# Nanobody substitutions against an ArsC family transcriptional regulator

Target, an ArsC family transcriptional regulator: MRDIKRENPTEEELQAWHKKSGLPLKCFFNTSGQQYKELNLSKKLPSMSEDEQFALLASSGMLVRRPILTGEDFVLVGF

Starting nanobody, numbered sequentially and not by an antibody scheme: QVQLQESGGGLVQAGGSLRLSCAASGRSISTDLMGWFRQAPGKEREFVAAVNGSGTRTYYADSVKGRFTISRDNAKNTVFLQMNSLKPEDTAVYYCAGVTVDLSYDTDGLDSYWGKGTQVTVSS

Folding the sequences together gives this model.
Amino acid sequence: MRDIKRENPTEEELQAWHKKSGLPLKCFFNTSGQQYKELNLSKKLPSMSEDEQFALLASSGMLVRRPILTGEDFVLVGF
Amino acid sequence: QVQLQESGGGLVQAGGSLRLSCAASGRSISTDLMGWFRQAPGKEREFVAAVNGSGTRTYYADSVKGRFTISRDNAKNTVFLQMNSLKPEDTAVYYCAGVTVDLSYDTDGLDSYWGKGTQVTVSS
């Protein structure tokens, strides 16, 4: 399990996790977090491309929903 | 709105088996990702196992692979953890948890909920 509080995930890591999880990209956002609310992302995300969303998530680990549970064949998010 | 009630914990000797149950109420959990976590004294809560809504995909922590089996019975709104070949290091409070995916832009994409836990103690 990667400690995303210490090190932000890279865009490449997020893209791989998203593909492996099979979940919509919005599920990777920490929607209850302070930064999500301060940036008004609930209103901005619907108009953002996936590339923009990956870049946004990689810009701050506080925006990333955790834990991200990774295994050889799986990525689980939401617990 | 979902309430989870774990049962089946207790004291067992090393090498023994226990079966945990997690009964859900409030609504059907048949589409939710369900899982088990555990927390030993002085340690962080750790992932044990998960199962998708249909029961066709299961996921395990390396430490329990081959010994534990997660399953679900959607008709009974219940999740199970069969624990075999138990070791003293499996001693912990075991929590059932679930994740609901909400695809609406108006709400969070995921919502998680947790049981109160059941104690498993494995003696040497």
């Amino acid at each position: 399990m990667r400690d995303i509080k210490r090190e932000n995930p890279t865009e490449e890591e997020l893209q791989a996790w998203h593909k492996k999880s099979g979940l919509p990209l919005k599920c990777f956002f920490n929607t209850s977090g302070q930064q999500y609310k301060e940036l008004n992302l609930s209103k901005k995300l619907p108009s953002m491309s996936e590339d923009e969303q990956f870049a946004l998530l990689a810009s701050s680990g506080m925006l990333v929903r955790r834990p991200i549970l990774t295994g050889e064949d799986f990525v689980l998010v939401g617990f | 709105q979902v309430q989870l009630q774990e049962s089946g914990g207790g004291l067992v000797q090393a090498g023994g088996s226990l079966r945990l149950s997690c009964a859900a109420s409030g609504r059907s959990i048949s589409t939710d990702l369900m899982g088990w976590f555990r927390q030993a004294p002085g340690k962080e809560r750790e992932f044990v196992a998960a199962v998708n809504g249909s029961g066709t995909r299961t996921y395990y922590a390396d430490s329990v692979k081959g010994r534990f089996t997660i399953s679900r019975d959607n008709a009974k709104n219940t999740v199970f953890l069969q624990m075999n070949s138990l070791k003293p290091e499996d001693t912990a409070v075991y929590y059932c948890a679930g994740v609901t995916v909400d695809l609406s832009y108006d709400t969070d994409g995921l919502d998680s909920y947790w049981g109160k836990g059941t104690q498993v103690t494995v003696s040497s």

All structures here were modeled, and all binding outcomes were predicted from those models, not measured.

## Step 1: G35→S

As far as predicted binding went, G35→S in CDR1 was detrimental. The glycine had only grazed target F79, and the serine packed against it. Binder D108 gained a salt bridge with target R65, but binder Y59, V99 and L110 lost contacts with target L76, G78 and R65, respectively. Even a small side chain beside the ring may have shifted the fit. The starting design remained the incumbent.

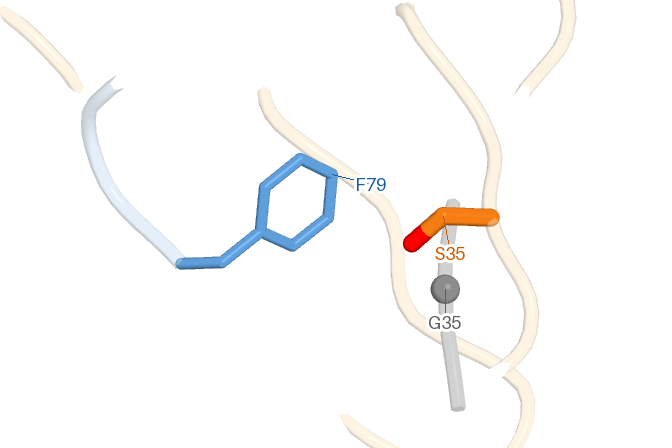
G35→S beside target F79, with the old side chain in gray, the new one in orange and the target in blue. Dashes in these pictures mark polar contacts in a single prediction; the text counts only contacts that most of the models share.

## Step 2: Y105→D

The outcome of Y105→D in CDR3 was no real change in predicted binding. The tyrosine had rested against target K26 and P46, whereas the aspartate hardly reached K26 and formed no salt bridge with it. Binder D108 added a backbone hydrogen bond to target T31. The ring seemed dispensable in this pose, and the incumbent stayed.

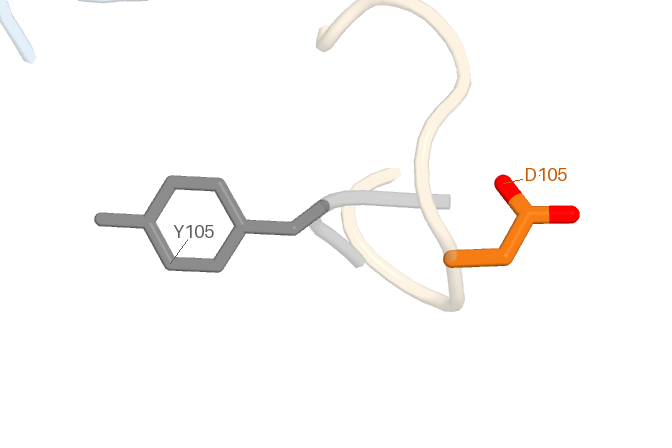
Y105→D, with the old binder laid onto the new pose.

## Step 3: Y59→I, G98→T and G109→K

Together, Y59→I, G98→T and G109→K greatly weakened predicted binding. In CDR2, Y59 had covered the target strand residues F74 and L76. In CDR3, G98 had brushed target F79, and G109 target K26, C27 and R65. The variant could not be placed reliably on the target, so there were no new contacts to help apportion blame. It was dropped.

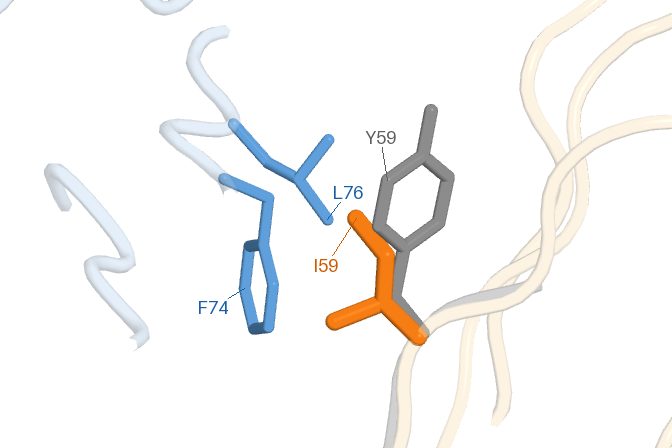
Y59→I with target F74 and L76, the variant laid onto the earlier design's pose.

## Step 4: S104→Y and S112→I

Taken as a pair, S104→Y and S112→I appeared to strongly disfavor modeled binding. Binder S104 had made a backbone hydrogen bond to target K26, and binder S112 had lain against target F79. No dependable pose emerged after both CDR3 serines were enlarged. Crowding was a plausible cause, though at which position was unclear, and neither substitution was kept.

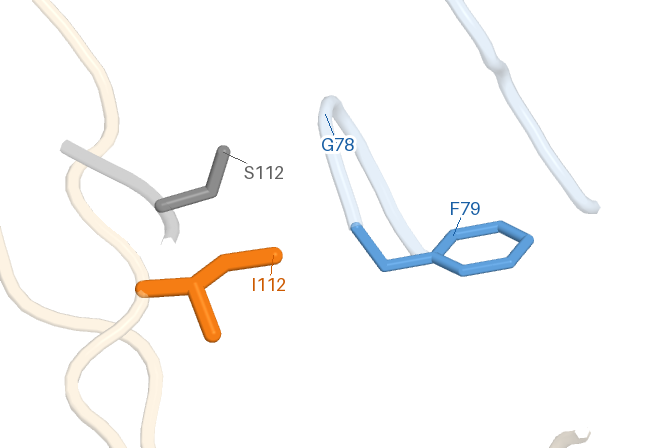
S112→I with target G78 and F79.

## Step 5: G35→R and G109→L

Predicted affinity after G35→R and G109→L stood far below that of the incumbent. The glycines had made only glancing contacts, the first with target F79 and the second with target K26, C27 and R65. The variant had no convincing pose and was discarded. A long, charged arginine probably fitted poorly where even serine had been unfavorable, although the leucine may have contributed.

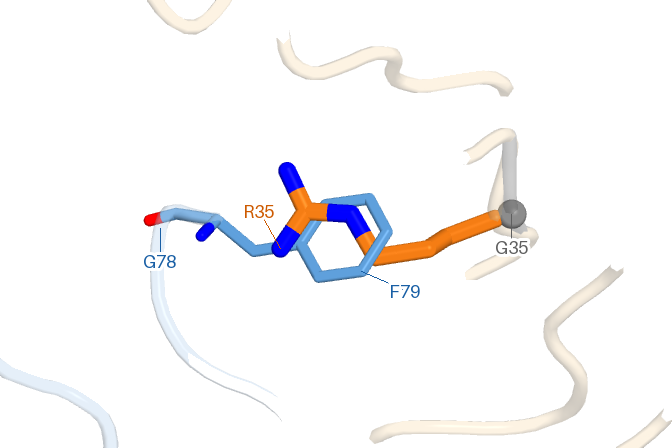
G35→R with target G78 and F79, the variant laid onto the earlier design's pose.

## Step 6: Y105→D and G109→D

The prediction flagged Y105→D with G109→D as possibly making no difference to affinity. Binder D105 again gave up the tyrosine's packing, D109 found no lasting partner, and L110 came away from target C27. Neither acid formed a salt bridge with target K26 or R65, suggesting that negative charge near basic residues was not enough without suitable geometry. The incumbent was retained.

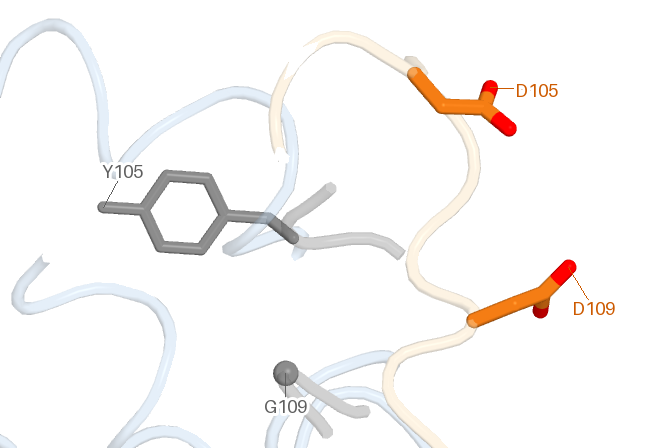
Y105→D and G109→D, with the old binder laid onto the new pose.

## Step 7: G109→T

As far as predicted binding went, G109→T was neutral. The glycine's faint contacts with target K26, C27 and R65 disappeared, and the threonine made no persistent ones. Position 109 seemed to contribute little in this arrangement of CDR3, and the starting design remained the incumbent.

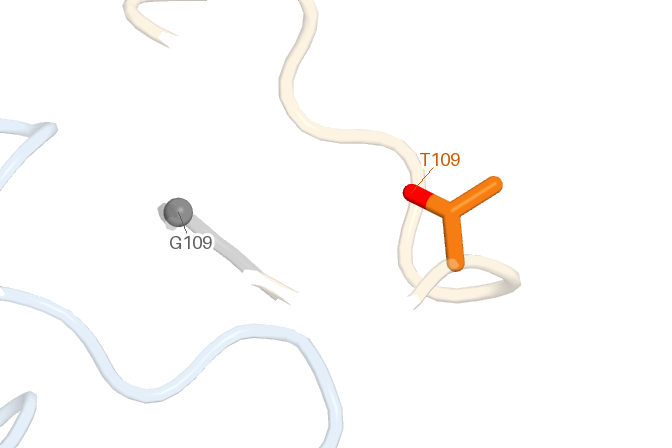
G109→T, with the old binder laid onto the new pose.

## Step 8: Y59→L

The outcome of Y59→L was a large loss of predicted binding. The tyrosine had packed across target F74 and L76, and with leucine no reliable complex was found. Leucine is hydrophobic but shorter and branched, so this strand probably needed the reach and flat face of a ring. Losing that ring might also have been enough to explain step 3. The binder kept Y59.

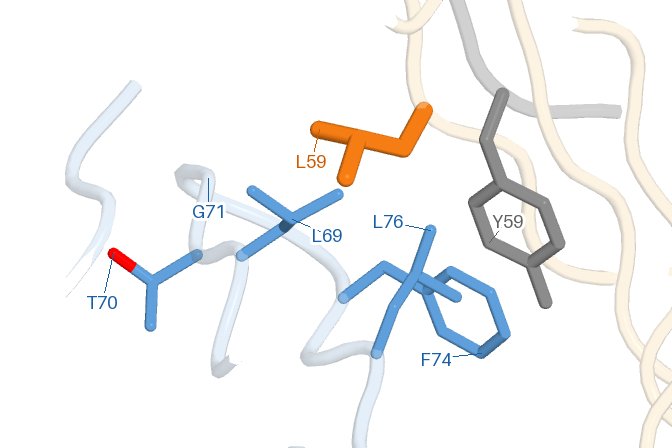
Y59→L with target L69, T70, G71, F74 and L76.

## Step 9: G109→S and S112→G

Together, G109→S and S112→G strengthened predicted binding. Where glycine had made little contact, binder S109 hydrogen-bonded to target N30 and to the backbone of target T31 and S32, and packed against target R65. Binder position 112 exchanged packing against target F79 for a backbone-to-backbone hydrogen bond with target G78.

Binder T100 and T107 also gained backbone hydrogen bonds to target R65 and T31, respectively. In return, binder F47 and L110 lost some packing, and binder D62 approached the like-charged target E72. A small hydroxyl group plausibly suited the polar loop while glycine let the main chains meet, but neither substitution was tested alone. The pair became part of the new incumbent.

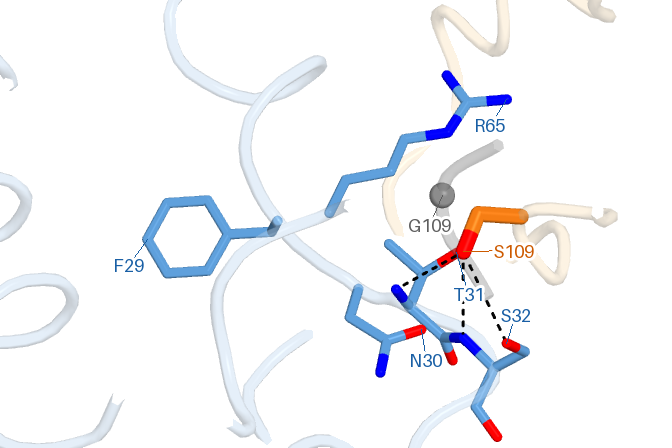
G109→S with target F29, N30, T31, S32 and R65, the old binder laid onto the new pose.

## Step 10: A97→V and L103→D

Taken as a pair, A97→V and L103→D in CDR3 appeared to strongly disfavor modeled binding. Valine still touched target F79, as alanine had. Aspartate preserved the backbone hydrogen bond to target K26 but lost the leucine's packing against target P24 and K26. Crowding at the ring or lost nonpolar contact could have mattered, though these modest changes did not explain the size of the drop. Both were rejected.

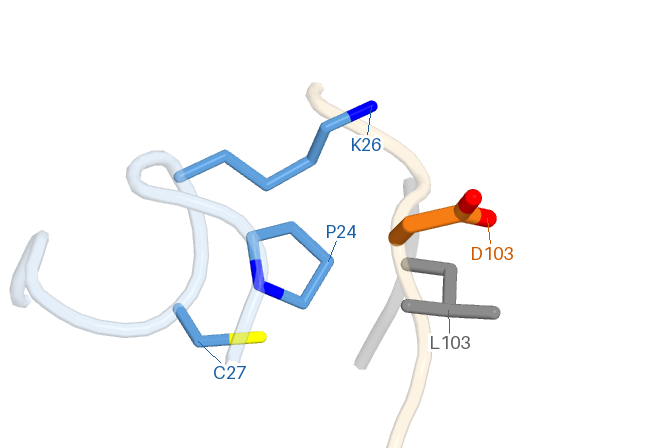
L103→D with target P24, K26 and C27.

## Step 11: Y105→I

Predicted affinity after Y105→I stood below that of the incumbent. The tyrosine by now lay against target K26, S42, L45 and P46, with a backbone hydrogen bond to target Y36. Isoleucine held no stable contact, and binder T107, D108 and S109 each lost an interaction with the target's N30–S32 loop. The cost may have come from this wider loosening of CDR3 as much as from the missing ring. The incumbent stayed.

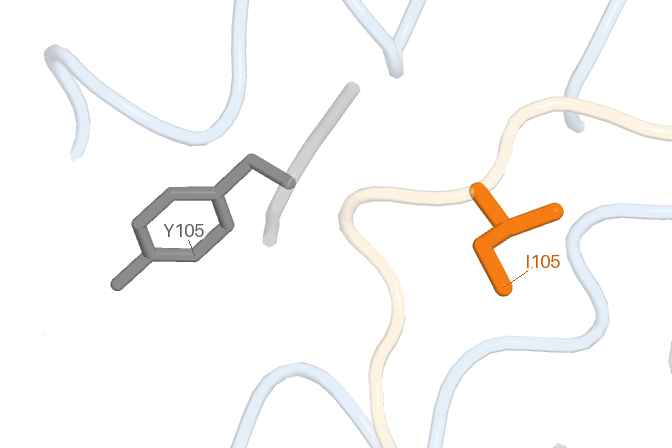
Y105→I, with the old binder laid onto the new pose.

## Step 12: L33→I

The prediction flagged L33→I in CDR1 as an affinity gain. Both isomers packed against target L76 and F79, and the new contacts arose elsewhere, as binder R57 hydrogen-bonded to the backbone of target K20 and S21. Branching closer to the main chain may have seated the binder a little differently on the same hydrophobic patch. The substitution was carried forward.

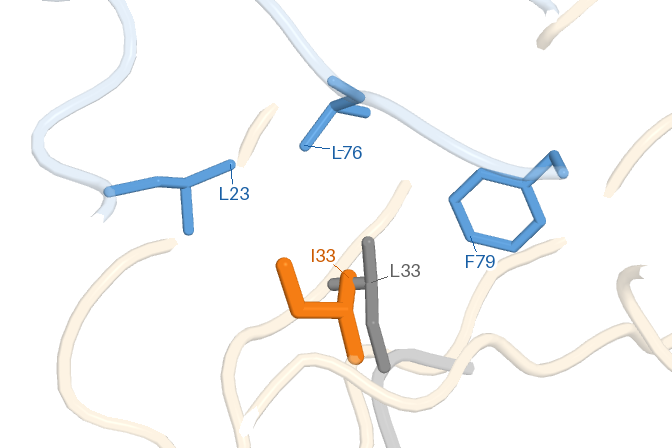
L33→I with target L23, L76 and F79.

## Step 13: V99→L, S109→D and G112→V

As far as predicted binding went, V99→L, S109→D and G112→V were highly detrimental together. Binder L99 touched target F79 but no longer G78, and binder D109 lost the serine's hydrogen bonds to the target's N30–S32 loop. Binder V112 packed against target G78 and F79 in place of the main-chain bond.

Binder T100 also lost its backbone bond to target R65, and binder W114 left target F79. The added nonpolar bulk apparently could not make up for the lost interactions, and the set was dropped.

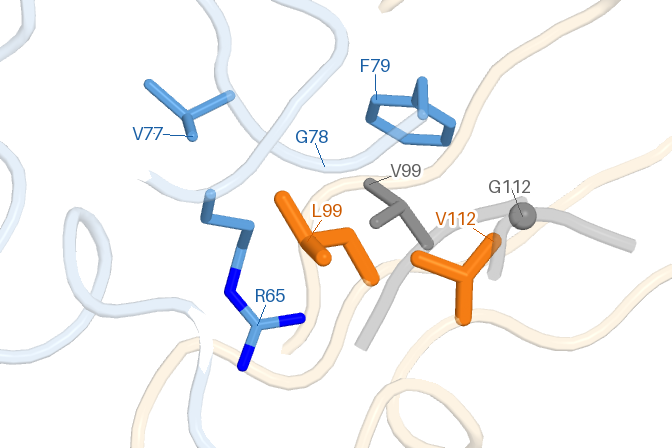
V99→L and G112→V with target R65, V77, G78 and F79.

## Step 14: A97→Q, G98→F and Y105→N

The outcome of A97→Q, G98→F and Y105→N was a large loss of predicted binding. Binder A97 and G98 had been small neighbors of target F79, while binder Y105 had spanned target K26, S42, L45 and P46. No trustworthy pose remained. Overfilling the space around target F79 was a reasonable guess, but could not be separated from removal of the tyrosine. None was kept.

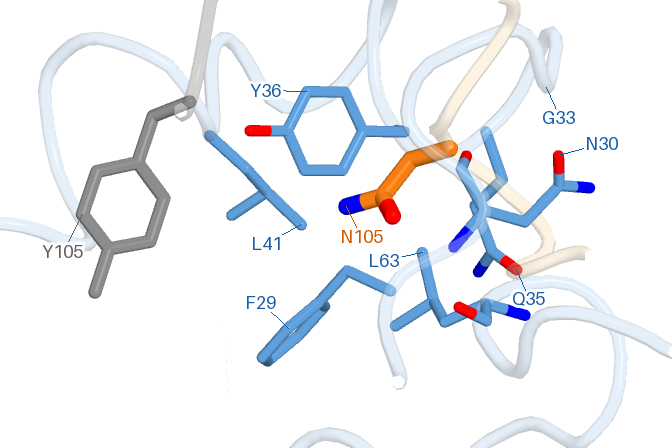
Y105→N with target residues including F29, N30, Q35 and Y36, the variant laid onto the earlier design's pose.

## Step 15: I33→L, S109→L and G112→S

Combined, I33→L, S109→L and G112→S sharply weakened predicted binding. Binder positions 33 and 112 returned to their starting residues and packing, which cost the main-chain bond to target G78. Leucine at 109, lacking a hydroxyl, made no lasting contact with the target's polar loop. Binder F47 and A50 regained packing, but this apparently did not offset undoing steps 9 and 12. The incumbent held.

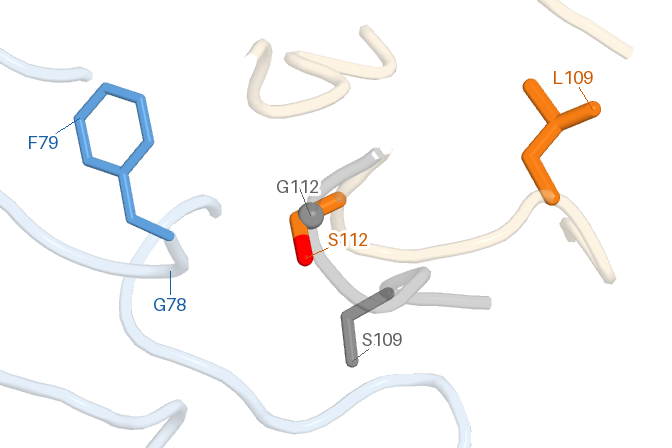
S109→L and G112→S with target G78 and F79, the old binder laid onto the new pose.

## Step 16: G112→Y

Taken on its own, G112→Y appeared to strongly disfavor modeled binding. The glycine's backbone had bonded to that of target G78, and the tyrosine variant could not be docked with confidence. Such a close approach of main chains probably left no room for a ring, in keeping with the poor showing of variants containing isoleucine or valine here. The glycine stayed.

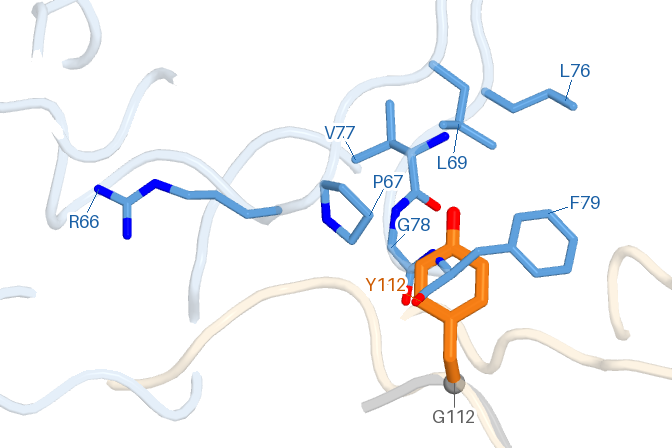
G112→Y with target residues including L76, V77, G78 and F79, the variant laid onto the earlier design's pose.

## Step 17: T100→Q, L103→E and S109→Q

Predicted affinity after T100→Q, L103→E and S109→Q stood below that of the incumbent. Binder positions 100 and 103 kept their backbone bonds to target R65 and K26, respectively, but the threonine's additional bond to R65 was lost. Binder Q109 packed against and hydrogen-bonded to target T31 and R65 while giving up target N30 and S32. Glutamine may have been too long to nest in the loop as serine had. The set was not adopted.

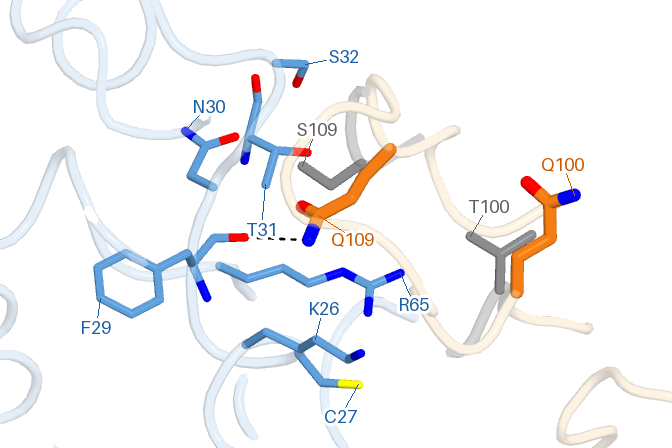
S109→Q and T100→Q with target residues including N30, T31, S32 and R65.

## Step 18: A50→K

The prediction flagged A50→K in CDR2 as a large affinity loss. The alanine had sat just within reach of target L76, and the lysine variant yielded no credible pose. A long, charged side chain was probably hard to fit and keep solvated beside this hydrophobic strand. The alanine was retained.

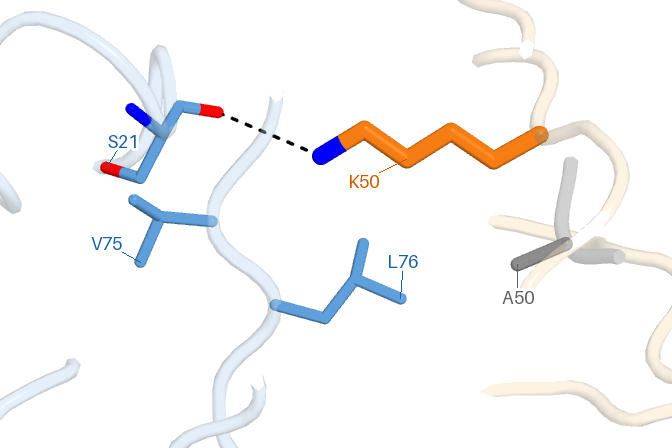
A50→K with target S21, V75 and L76.

## Step 19: Y105→D, S109→D and L110→S

As far as predicted binding went, Y105→D, S109→D and L110→S were beneficial together. Binder D105 lost the tyrosine's contacts, and D109 only skimmed target S32. However, where leucine had been marginal, binder S110 hydrogen-bonded to target N30 and S32 and to the backbone of T31 and S32. It also packed against target T31 and R65, with a backbone bond to the latter.

Elsewhere, binder R57 lost its bonds to target K20 and S21, and binder D62 was no longer close to the like-charged target E72. The serine's role seemed to have moved one position along CDR3, which could explain why S109→D was tolerated here, although no variant isolated L110→S. All three were carried forward.

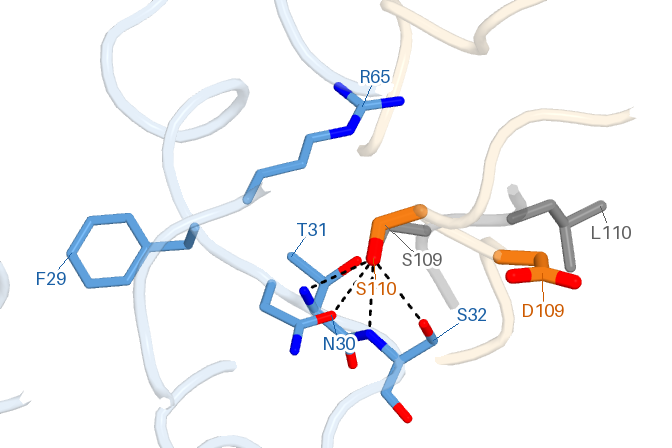
L110→S and S109→D with target F29, N30, T31, S32 and R65.

## The design with L33→I, Y105→D, G109→D, L110→S and S112→G

The design from step 19 was the best overall, with a confidently modeled interface and far better predicted binding than the start.

Its sequence: QVQLQESGGGLVQAGGSLRLSCAASGRSISTDIMGWFRQAPGKEREFVAAVNGSGTRTYYADSVKGRFTISRDNAKNTVFLQMNSLKPEDTAVYYCAGVTVDLSDDTDDSDGYWGKGTQVTVSS

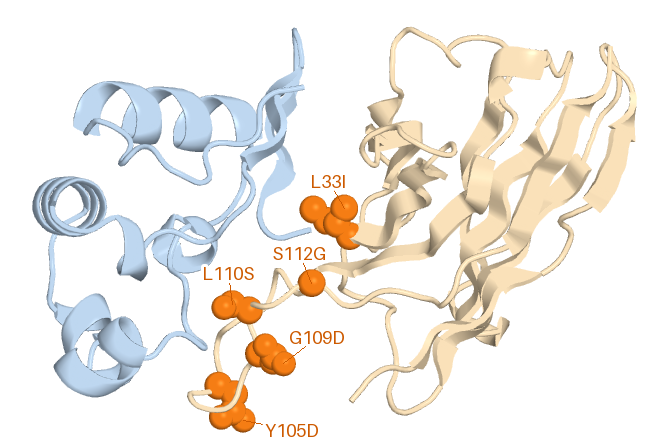
The whole final complex, with the target in pale blue, the binder in pale orange and the side chains that differ from the start as orange spheres.

## What the predictions favored

The predictions favored a close hydrophobic fit over target L69, F74, L76 and F79. Binder I33, F37, A97, V99 and W114 surrounded target F79, while binder F47 and Y59 covered target F74 and L76. Isoleucine was preferred to leucine at binder position 33, and tyrosine to leucine at 59.

At the target's N30–S32 loop, they favored a small hydroxyl side chain, supplied by serine at binder position 109 or 110 and joined in the final design by a hydrogen bond from binder D111. Backbone hydrogen bonds tied binder T100, L103 and G112 to target R65, K26 and G78, respectively, and every improved design had glycine at 112. Binder position 105 depended on context, with aspartate tolerated and isoleucine unfavorable where each was tried.

The predictions argued against losing the ring at binder position 59, adding bulk at 35 or 112, or placing lysine at 50. Evidence from combined substitutions also cautioned against enlarging binder positions 97 to 99, and against removing the loop-binding serine without another to take its place.